Substitutions in a nanobody directed at a DUF6879 domain-containing protein

Target, a DUF6879 domain-containing protein (possibly one domain of it): MRERPHLNHSTGERLELDVYRADFQQYFWNIGDLGFWKLERQQHFQEPGVESWEAFHRGDWEESLRLLAGPGGHYQEHLKKVADHGFALHRVRVVEEPIVPYLQWELNLLKLKAECGERTRVIGPERVRGLEDEGPLPEIIVLADFVLYEIVYDADGILAGGVRHKEPATVSAWREFIKNLHAEGEEMVEFFRRRVADLSPPDVSGPSAAHR

Starting nanobody (VHH): EVQLLESGGGLVQPGGSLRLSCAASGFTFSFFVMSWVRQAPGKGPEWVSGIMGVKSLTYYADSVQGRFTISRDNSKNTLYLQMNSLRAEDTAVYYCARDDYGPNGHFRSRFSPDSRGQGTLVTVSS

A model of the two together, with the target as the first chain:
């Protein structure tokens, strides 16, 4: 059984949203062989400014799917740039069932990103439950050996900033932890075919209700 | 607060040239991929060109490859687009955009007001 690494919140540096985005960008394009590693635990977020999410959020599921699949999608272009720079994006997505409306939308996006080269694997909540005795797993991004961010969302589930950790032991421990979870996960496209492809359109009568 | 102000648009004959500029403020310019996007009348938005902040690598849509040159001056927080051999189909409002791949792993729209300027009109006509 892998143990959850310690995350000392008193030694992390809280970054407000604009500072967080700039800090992230200064490292991202220099990542290299150690890779990008993301742990995504929460089942619901809000994504203002993401056109497909906005269509989903207003109840226009067909338009939402069209916007994901259309030639204007940024993800195909983005993942080509990542590949050209010689690194890879990895994601562990914890998926609880029944799949809530936001997560149904996001899994459609994650399938597209996986088809474009993002290395996303899905794990069930049973796999992490023994790791959550002292609280839910945090939202984590590790950039190579440079930095770890604990992602901060506000009460409405909107990105609000991050807590930055630069201690090499902390960064390394979380990268290996996410890498080990990733190795045990199911490929995104396979999970999507098995559990998502046949779902009816999501019911979005009050999107914030999805996590009440 | 992110601000992007485009300039340099105007009326030009086919085969002519224009140079667009975009003044950026409110963020660390050199950290971000910057793009030009355009929207022709009655059409959907179209990505034109992009430039990396750190490594100065450039990317172009097929429709403009070889005719347009993107550049930046990080000391002046300014993005440029040199447009040569202009054609009627290049007529559009041109927007300067910050590529905002969020650290939550999702892009904001390049055409959202939060991610682009107000635009500058380029008209290519006889």
């Amino acid at each position: 059984m892998r143990e959850r690494p310690h995350l000392n919140h008193s030694t992390g540096e809280r970054l407000e949203l604009d500072v967080y985005r700039a800090d992230f960008q200064q490292y991202f394009w220099n990542i290299g062989d150690l890779g990008f590693w993301k742990l995504e635990r929460q089942q619901h977020f809000q994504e203002p400014g993401v056109e497909s999410w906005e269509a989903f959020h207003r109840g226009d599921w067909e338009e939402s799917l069209r916007l994901l699949a259309g030639p204007g999608g940024h993800y195909q272009e983005h993942l080509k740039k990542v590949a050209d720079h010689g690194f890879a994006l990895h994601r562990v997505r914890v998926v609880e069932e029944p799949i809530v409306p936001y997560l149904q939308w996001e899994l459609n996006l994650l399938k597209l990103k996986a088809e474009c080269g993002e290395r996303t694997r899905v794990i069930g909540p049973e796999r992490v439950r023994g790791l959550e005795d002292e609280g839910p797993l945090p939202e984590i991004i590790v950039l190579a050996d440079f930095v770890l961010y604990e992602i901060v969302y506000d009460a409405d589930g909107i990105l609000a900033g991050g807590v930055r950790h630069k201690e090499p032991a902390t960064v390394s421990a979380w990268r290996e932890f996410i890498k080990n979870l990733h190795a045990e996960g199911e490929e995104m496209v396979e999970f999507f075919r098995r559990r998502v492809a046949d779902l009816s359109p999501p019911d979005v009568s009050g999107p914030s209700a999805a996590h009440r | 607060e992110v601000q992007l102000l485009e300039s340099g648009g105007g009326l030009v004959q086919p085969g002519g040239s224009l140079r667009l500029s975009c003044a950026a403020s409110g963020f660390t310019f050199s950290f971000f991929v910057m793009s030009w996007v355009r929207q022709a009348p009655g059409k959907g938005p179209e990505w034109v060109s992009g430039i990396m902040g750190v490594k100065s690598l450039t990317y172009y849509a097929d429709s403009v490859q070889g005719r347009f040159t993107i550049s930046r001056d990080n000391s002046k927080n300014t993005l440029y687009l040199q447009m040569n051999s202009l054609r009627a189909e290049d007529t559009a409002v041109y927007y300067c955009a910050r590529d905002d791949y969020g650290p939550n792993g999702h892009f904001r729209s390049r055409f959202s007001p939060d991610s682009r300027g107000q635009g500058t009109l380029v008209t290519v006509s006889s």

The site was largely helical, with aromatic target residues (Y20, F24, F28, W29, Y75) among charged and polar ones (R21, Q25, H74, E77, H78, K81, H85), and loops supplying E47 and L159. The binder engaged it with all three complementarity-determining regions (CDRs), chiefly CDR3. Numbering is sequential along each chain and follows no antibody scheme.

The structures and binding effects described here, however plausible, are predictions and were not measured. Each round modified the working design, meaning the best design so far, and was compared with it.

Round 1. F was changed to H at position 32 in CDR1, where the phenyl ring had rested against target A22 and Q25. Checked in silico, the substitution looked like a downgrade and was not kept. The variant could not be placed reliably on the target, so its contacts were unknown. A smaller, more polar ring may have covered this helix surface less well.

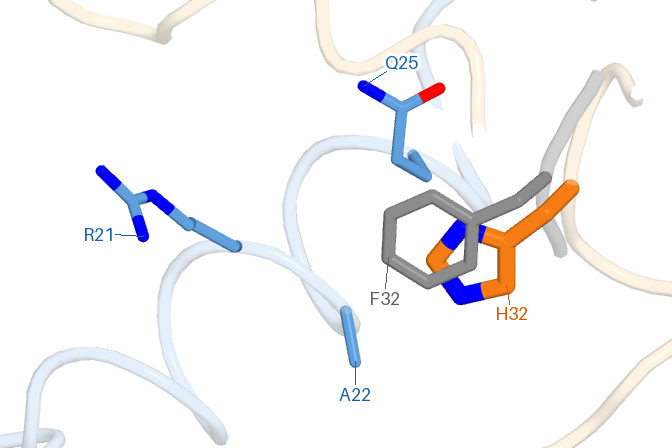
F to H at binder position 32, with the old side chain in gray, the new one in orange, and target R21, A22 and Q25 in blue. Only one of the repeated predictions is pictured each time, with dashes for its possible hydrogen bonds; the text counts only contacts that most of the models share.

Round 2. P was changed to W at position 103 in CDR3, where proline had nestled among target Y20, F24 and L159. Predicted binding was weaker in the variant than in the working design, and proline stayed. No trustworthy model of the complex emerged. Although tryptophan is hydrophobic, its indole was probably too bulky for this spot, and the loop also lost proline's backbone restraint.

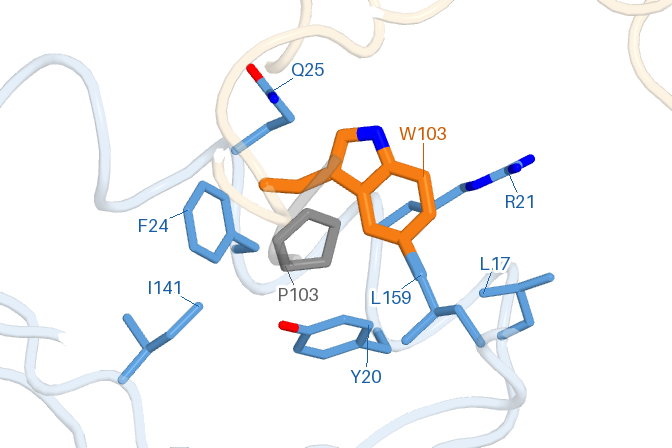
P to W at binder position 103, with target residues including Y20, F24, I141 and L159.

Round 3. S was changed to N at position 109 in CDR3. The serine had touched and hydrogen-bonded to target E51, while its backbone paired with that of target G49. Relative to the working design, the substitution gave an equivalent binder in the calculations and was not adopted. Asparagine kept the E51 interactions but lost the G49 bond, and binder N104 reached target L159. Either small polar side chain seemed adequate here.

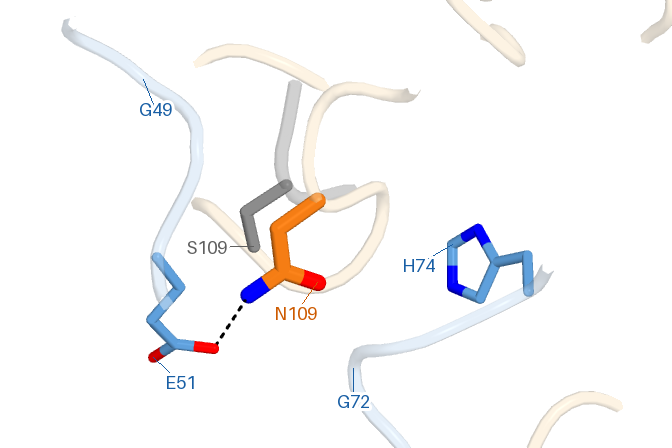
S to N at binder position 109, with target G49, E51, G72 and H74.

Round 4. F was changed to Y at position 32, and Y to F at position 101. Binder F32 had contacted target A22 and Q25, while Y101 in CDR3 had lain against target F24, F28 and H78, with a backbone hydrogen bond to Q25. The computed comparison with the working design was a tie, so neither substitution was retained. F101 preserved all those interactions, whereas Y32 touched only Q25. Binder M52, P103 and N104 gained contacts with target K81, R21 and L159, respectively. The six-membered rings, conserved at both positions, probably mattered more than the hydroxyls.

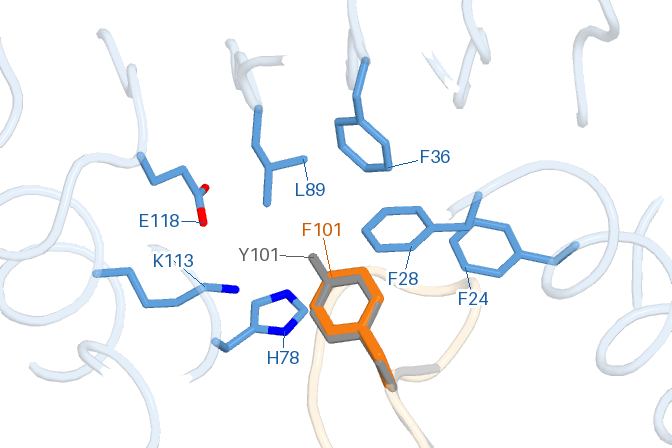
Y to F at binder position 101, with target residues including F24, F28, H78 and L89.

Round 5. F was changed to R at position 107 in CDR3, where phenylalanine had leaned on target H74, Y75 and H78 and made a backbone hydrogen bond to Y75. The variant was expected to bind about as avidly as the working design and was set aside. Arginine still lay along H74 and Y75, hydrogen-bonded to the H74 backbone and formed a salt bridge with target E77. Elsewhere, binder D100 lost its salt bridge to target R21, and binder P103 left target L159. The new polar interactions may have offset these losses.

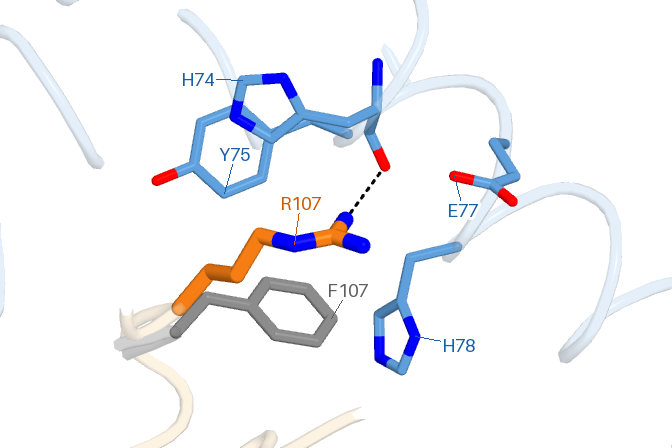
F to R at binder position 107, with target H74, Y75, E77 and H78.

Round 6. N was changed to D at position 104 in CDR3, together with F to R at position 107. Binder N104 had hydrogen-bonded to target E47 and, through its backbone, to K38; binder F107 had the contacts just described. In silico the pair looked like a wash, and the working design stood. D104 kept the K38 bond and touched target L159, but brought a negative charge near E47. R107 contacted target H74 and H78 and paired with E77, but approached the positive K81. Binder Y59 gained a contact, while Y101, P103 and S109 each lost an interaction. Gains and penalties plausibly cancelled.

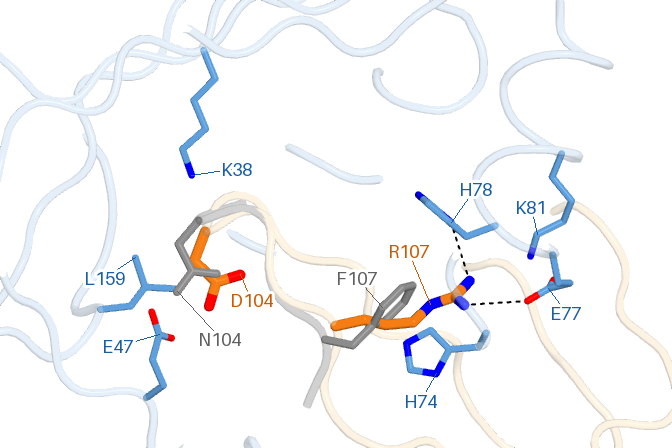
N to D at binder position 104 and F to R at 107, with target residues including K38, E47, E77 and K81.

Round 7. R was changed to S at position 110 in CDR3. The arginine had lain against target H74 and formed a salt bridge with E77, close to the like-charged K81. Modelled binding was weaker than in the working design, so arginine remained. Serine only grazed H74, and although binder Y101 and P103 gained contacts, H106 and S109 lost some. Arginine's reach and salt bridge apparently outweighed any repulsion from K81.

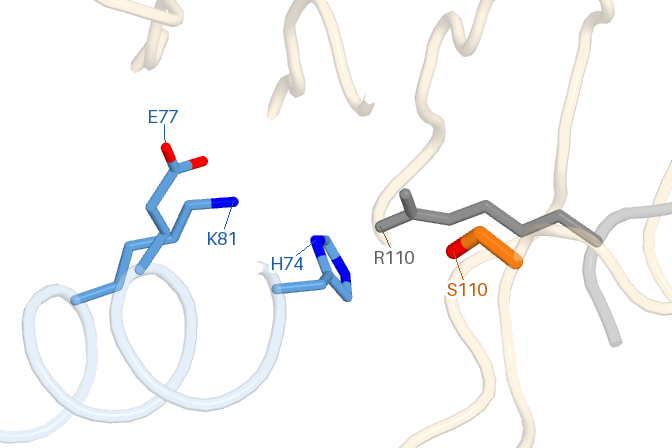
R to S at binder position 110, with target H74, E77 and K81.

Round 8. T was changed to W at position 28 in CDR1, where threonine had made no lasting contact with the target. The substitution gave a binder predicted to be equivalent to the working design and was not carried forward. The indole settled on target V19 and A22. This patch at the edge of the site may have been too exposed to reward extra coverage.

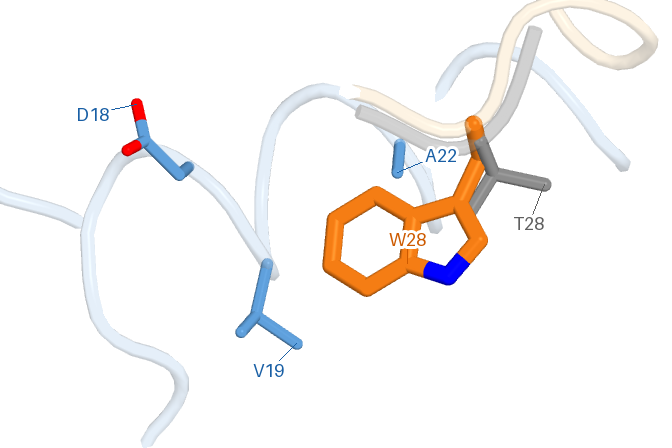
T to W at binder position 28, with target D18, V19 and A22.

Round 9. P was changed to A at position 103, and R to Y at position 108, both in CDR3. The proline had contacted target Y20, F24 and L159; the arginine had touched target G49, hydrogen-bonded to the P48 backbone and sat near the positive R21. Neither the variant nor the working design had a predicted advantage, and the pair was dropped. A103 made a backbone hydrogen bond to Y20, Y108 moved onto target H74 and H78, and neighbouring CDR3 residues both gained and lost contacts. A small residue seemed tolerable at 103, though the second substitution could have masked a cost.

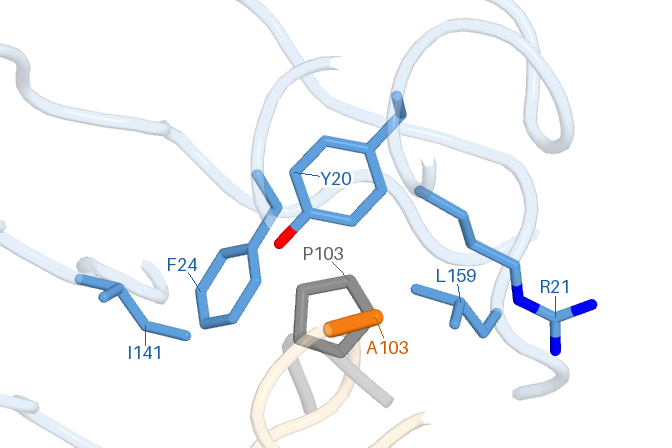
P to A at binder position 103, with target Y20, R21, F24, I141 and L159.

Round 10. F was changed to M at position 32, replacing the CDR1 ring beside target A22 and Q25. This binder was expected to bind less avidly than the working design and was discarded. Its placement was too uncertain to assign contacts. Taken with the histidine and tyrosine variants, the result suggested that the position needed a six-membered aromatic ring, and that hydrophobicity alone was insufficient.

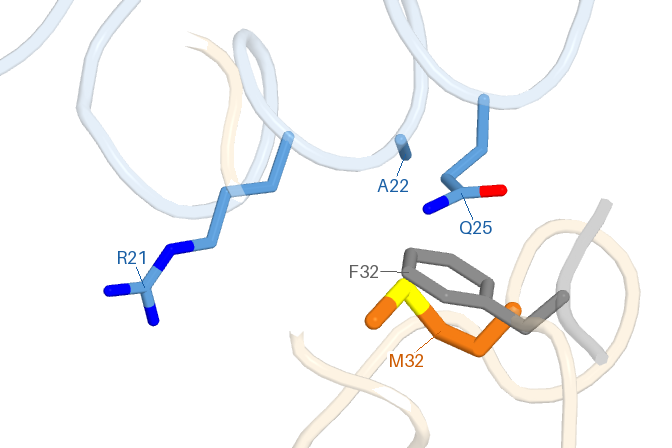
F to M at binder position 32, with target R21, A22 and Q25.

Round 11. D was changed to S at position 100 in CDR3, where aspartate had formed a salt bridge with target R21. Checked computationally, the substitution made little difference and was not kept. Serine had no persistent partner on the target, while binder L57 picked up target H85. The salt bridge probably contributed little, as is common when water competes for both charges.

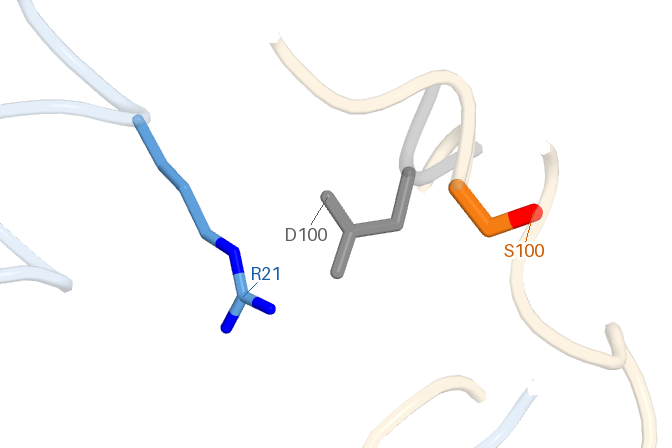
D to S at binder position 100, with target R21.

Round 12. G was changed to P at position 53 in CDR2, where glycine had not consistently touched the target. Predicted binding was stronger in the variant, which became the working design. Proline lay against target W29, and binder M52 and P103 gained contacts with target K81 and R21, respectively. Proline rings sit well on aromatic faces, and replacing a flexible glycine may also have steadied the loop.

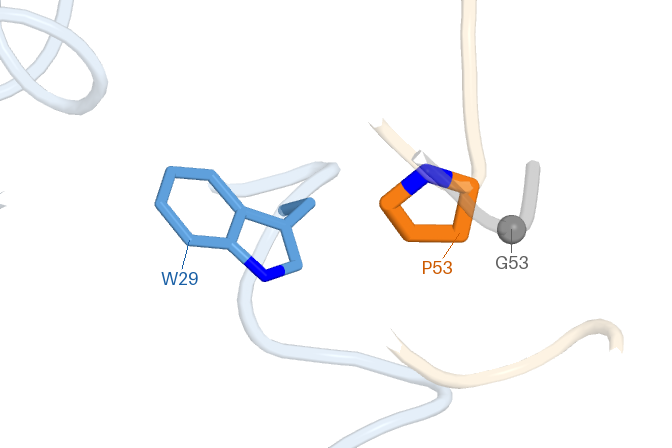
G to P at binder position 53, with target W29.

Round 13. F was changed to N at position 31 in CDR1, where the ring now rested on target Q25 and Q26. Relative to the working design, this made a poorer binder in the calculations, and phenylalanine was retained. Asparagine touched the same residues, so the contacts did not explain the result. The broader ring may simply have buried more surface.

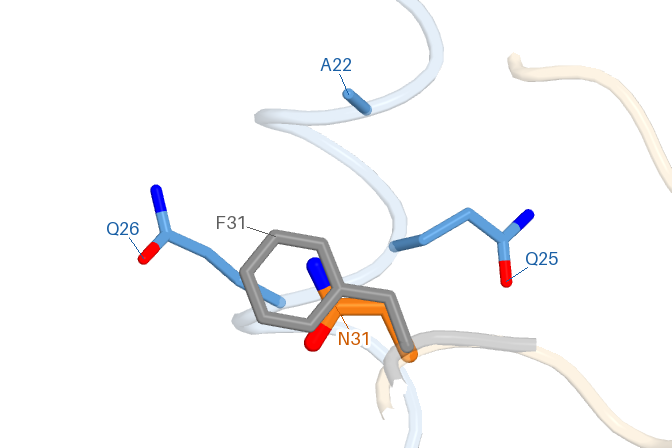
F to N at binder position 31, with target A22, Q25 and Q26.

Round 14. V was changed to D at position 33 in CDR1, and N to D at position 104 in CDR3. The valine had touched target W29; the asparagine had hydrogen-bonded to target K38 and E47 and contacted L159. The predicted advantage went to the variant, and both substitutions entered the working design. D33 stayed against W29 and formed a salt bridge with target K81. D104 exchanged its hydrogen bonds for a salt bridge with target R21, remaining on L159 and near the like-charged E47. Binder P103 and H106 lost contact with target L159 and L109, respectively. Better charge pairing was the likely cause. Neither substitution could be credited alone, since D104 in round 6 had a different companion and lacked the R21 bridge.

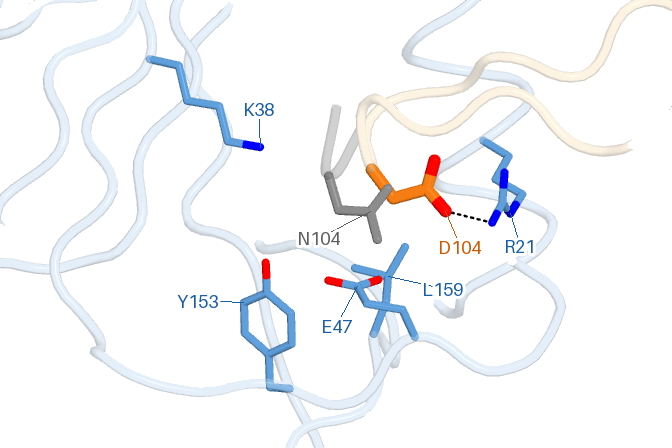
N to D at binder position 104, with target R21, K38, E47, Y153 and L159.

Round 15. M was changed to T at position 52 in CDR2, where methionine had spanned target W29, K81 and H85. The variant was expected to bind more avidly than the working design and replaced it. Threonine gave up W29 but kept K81 and H85, adding a hydrogen bond to H85. The backbone of binder V54 also bonded to H85, binder D33 settled against K81, and binder D99 hydrogen-bonded to target H74. The shorter, polar side chain probably let CDR2 fit the helix more closely.

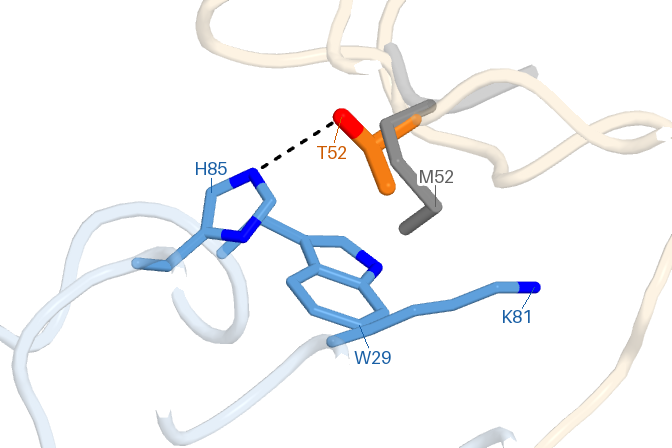
M to T at binder position 52, with target W29, K81 and H85.

The best design overall carried V to D at position 33, M to T at 52, G to P at 53 and N to D at 104. It ranked far above the start in predicted binding, and its interface was modelled with confidence.

Final sequence: EVQLLESGGGLVQPGGSLRLSCAASGFTFSFFDMSWVRQAPGKGPEWVSGITPVKSLTYYADSVQGRFTISRDNSKNTLYLQMNSLRAEDTAVYYCARDDYGPDGHFRSRFSPDSRGQGTLVTVSS

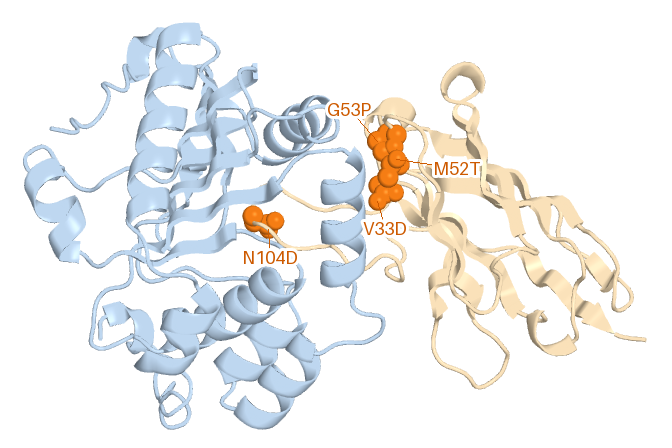
The whole final complex, with the target in pale blue, the binder in pale orange and the side chains that differ from the start as orange spheres.

Overall, the predictions favored a binder that combined rings on the target's helices with well-placed charges. On the helix bearing target Q25, they favored phenylalanine at binder position 31 and a six-membered aromatic ring at 32. In CDR2 they favored proline at 53 against target W29, and a short hydrogen-bonding residue, threonine, at 52 beside target H85. The modelled CDR3 interface rested on an aromatic residue at 101, a compact one at 103 and a large one at 107, where phenylalanine and arginine were comparable. The preferred charges were arginine at 110, facing target E77, and aspartates at 33 and 104, taken together, facing target K81 and R21.

The substitutions tried at binder positions 28, 100 and 109 brought no predicted benefit. The predictions argued against asparagine at 31, histidine or methionine at 32, the bulk of tryptophan at 103, and shortening arginine 110 to serine.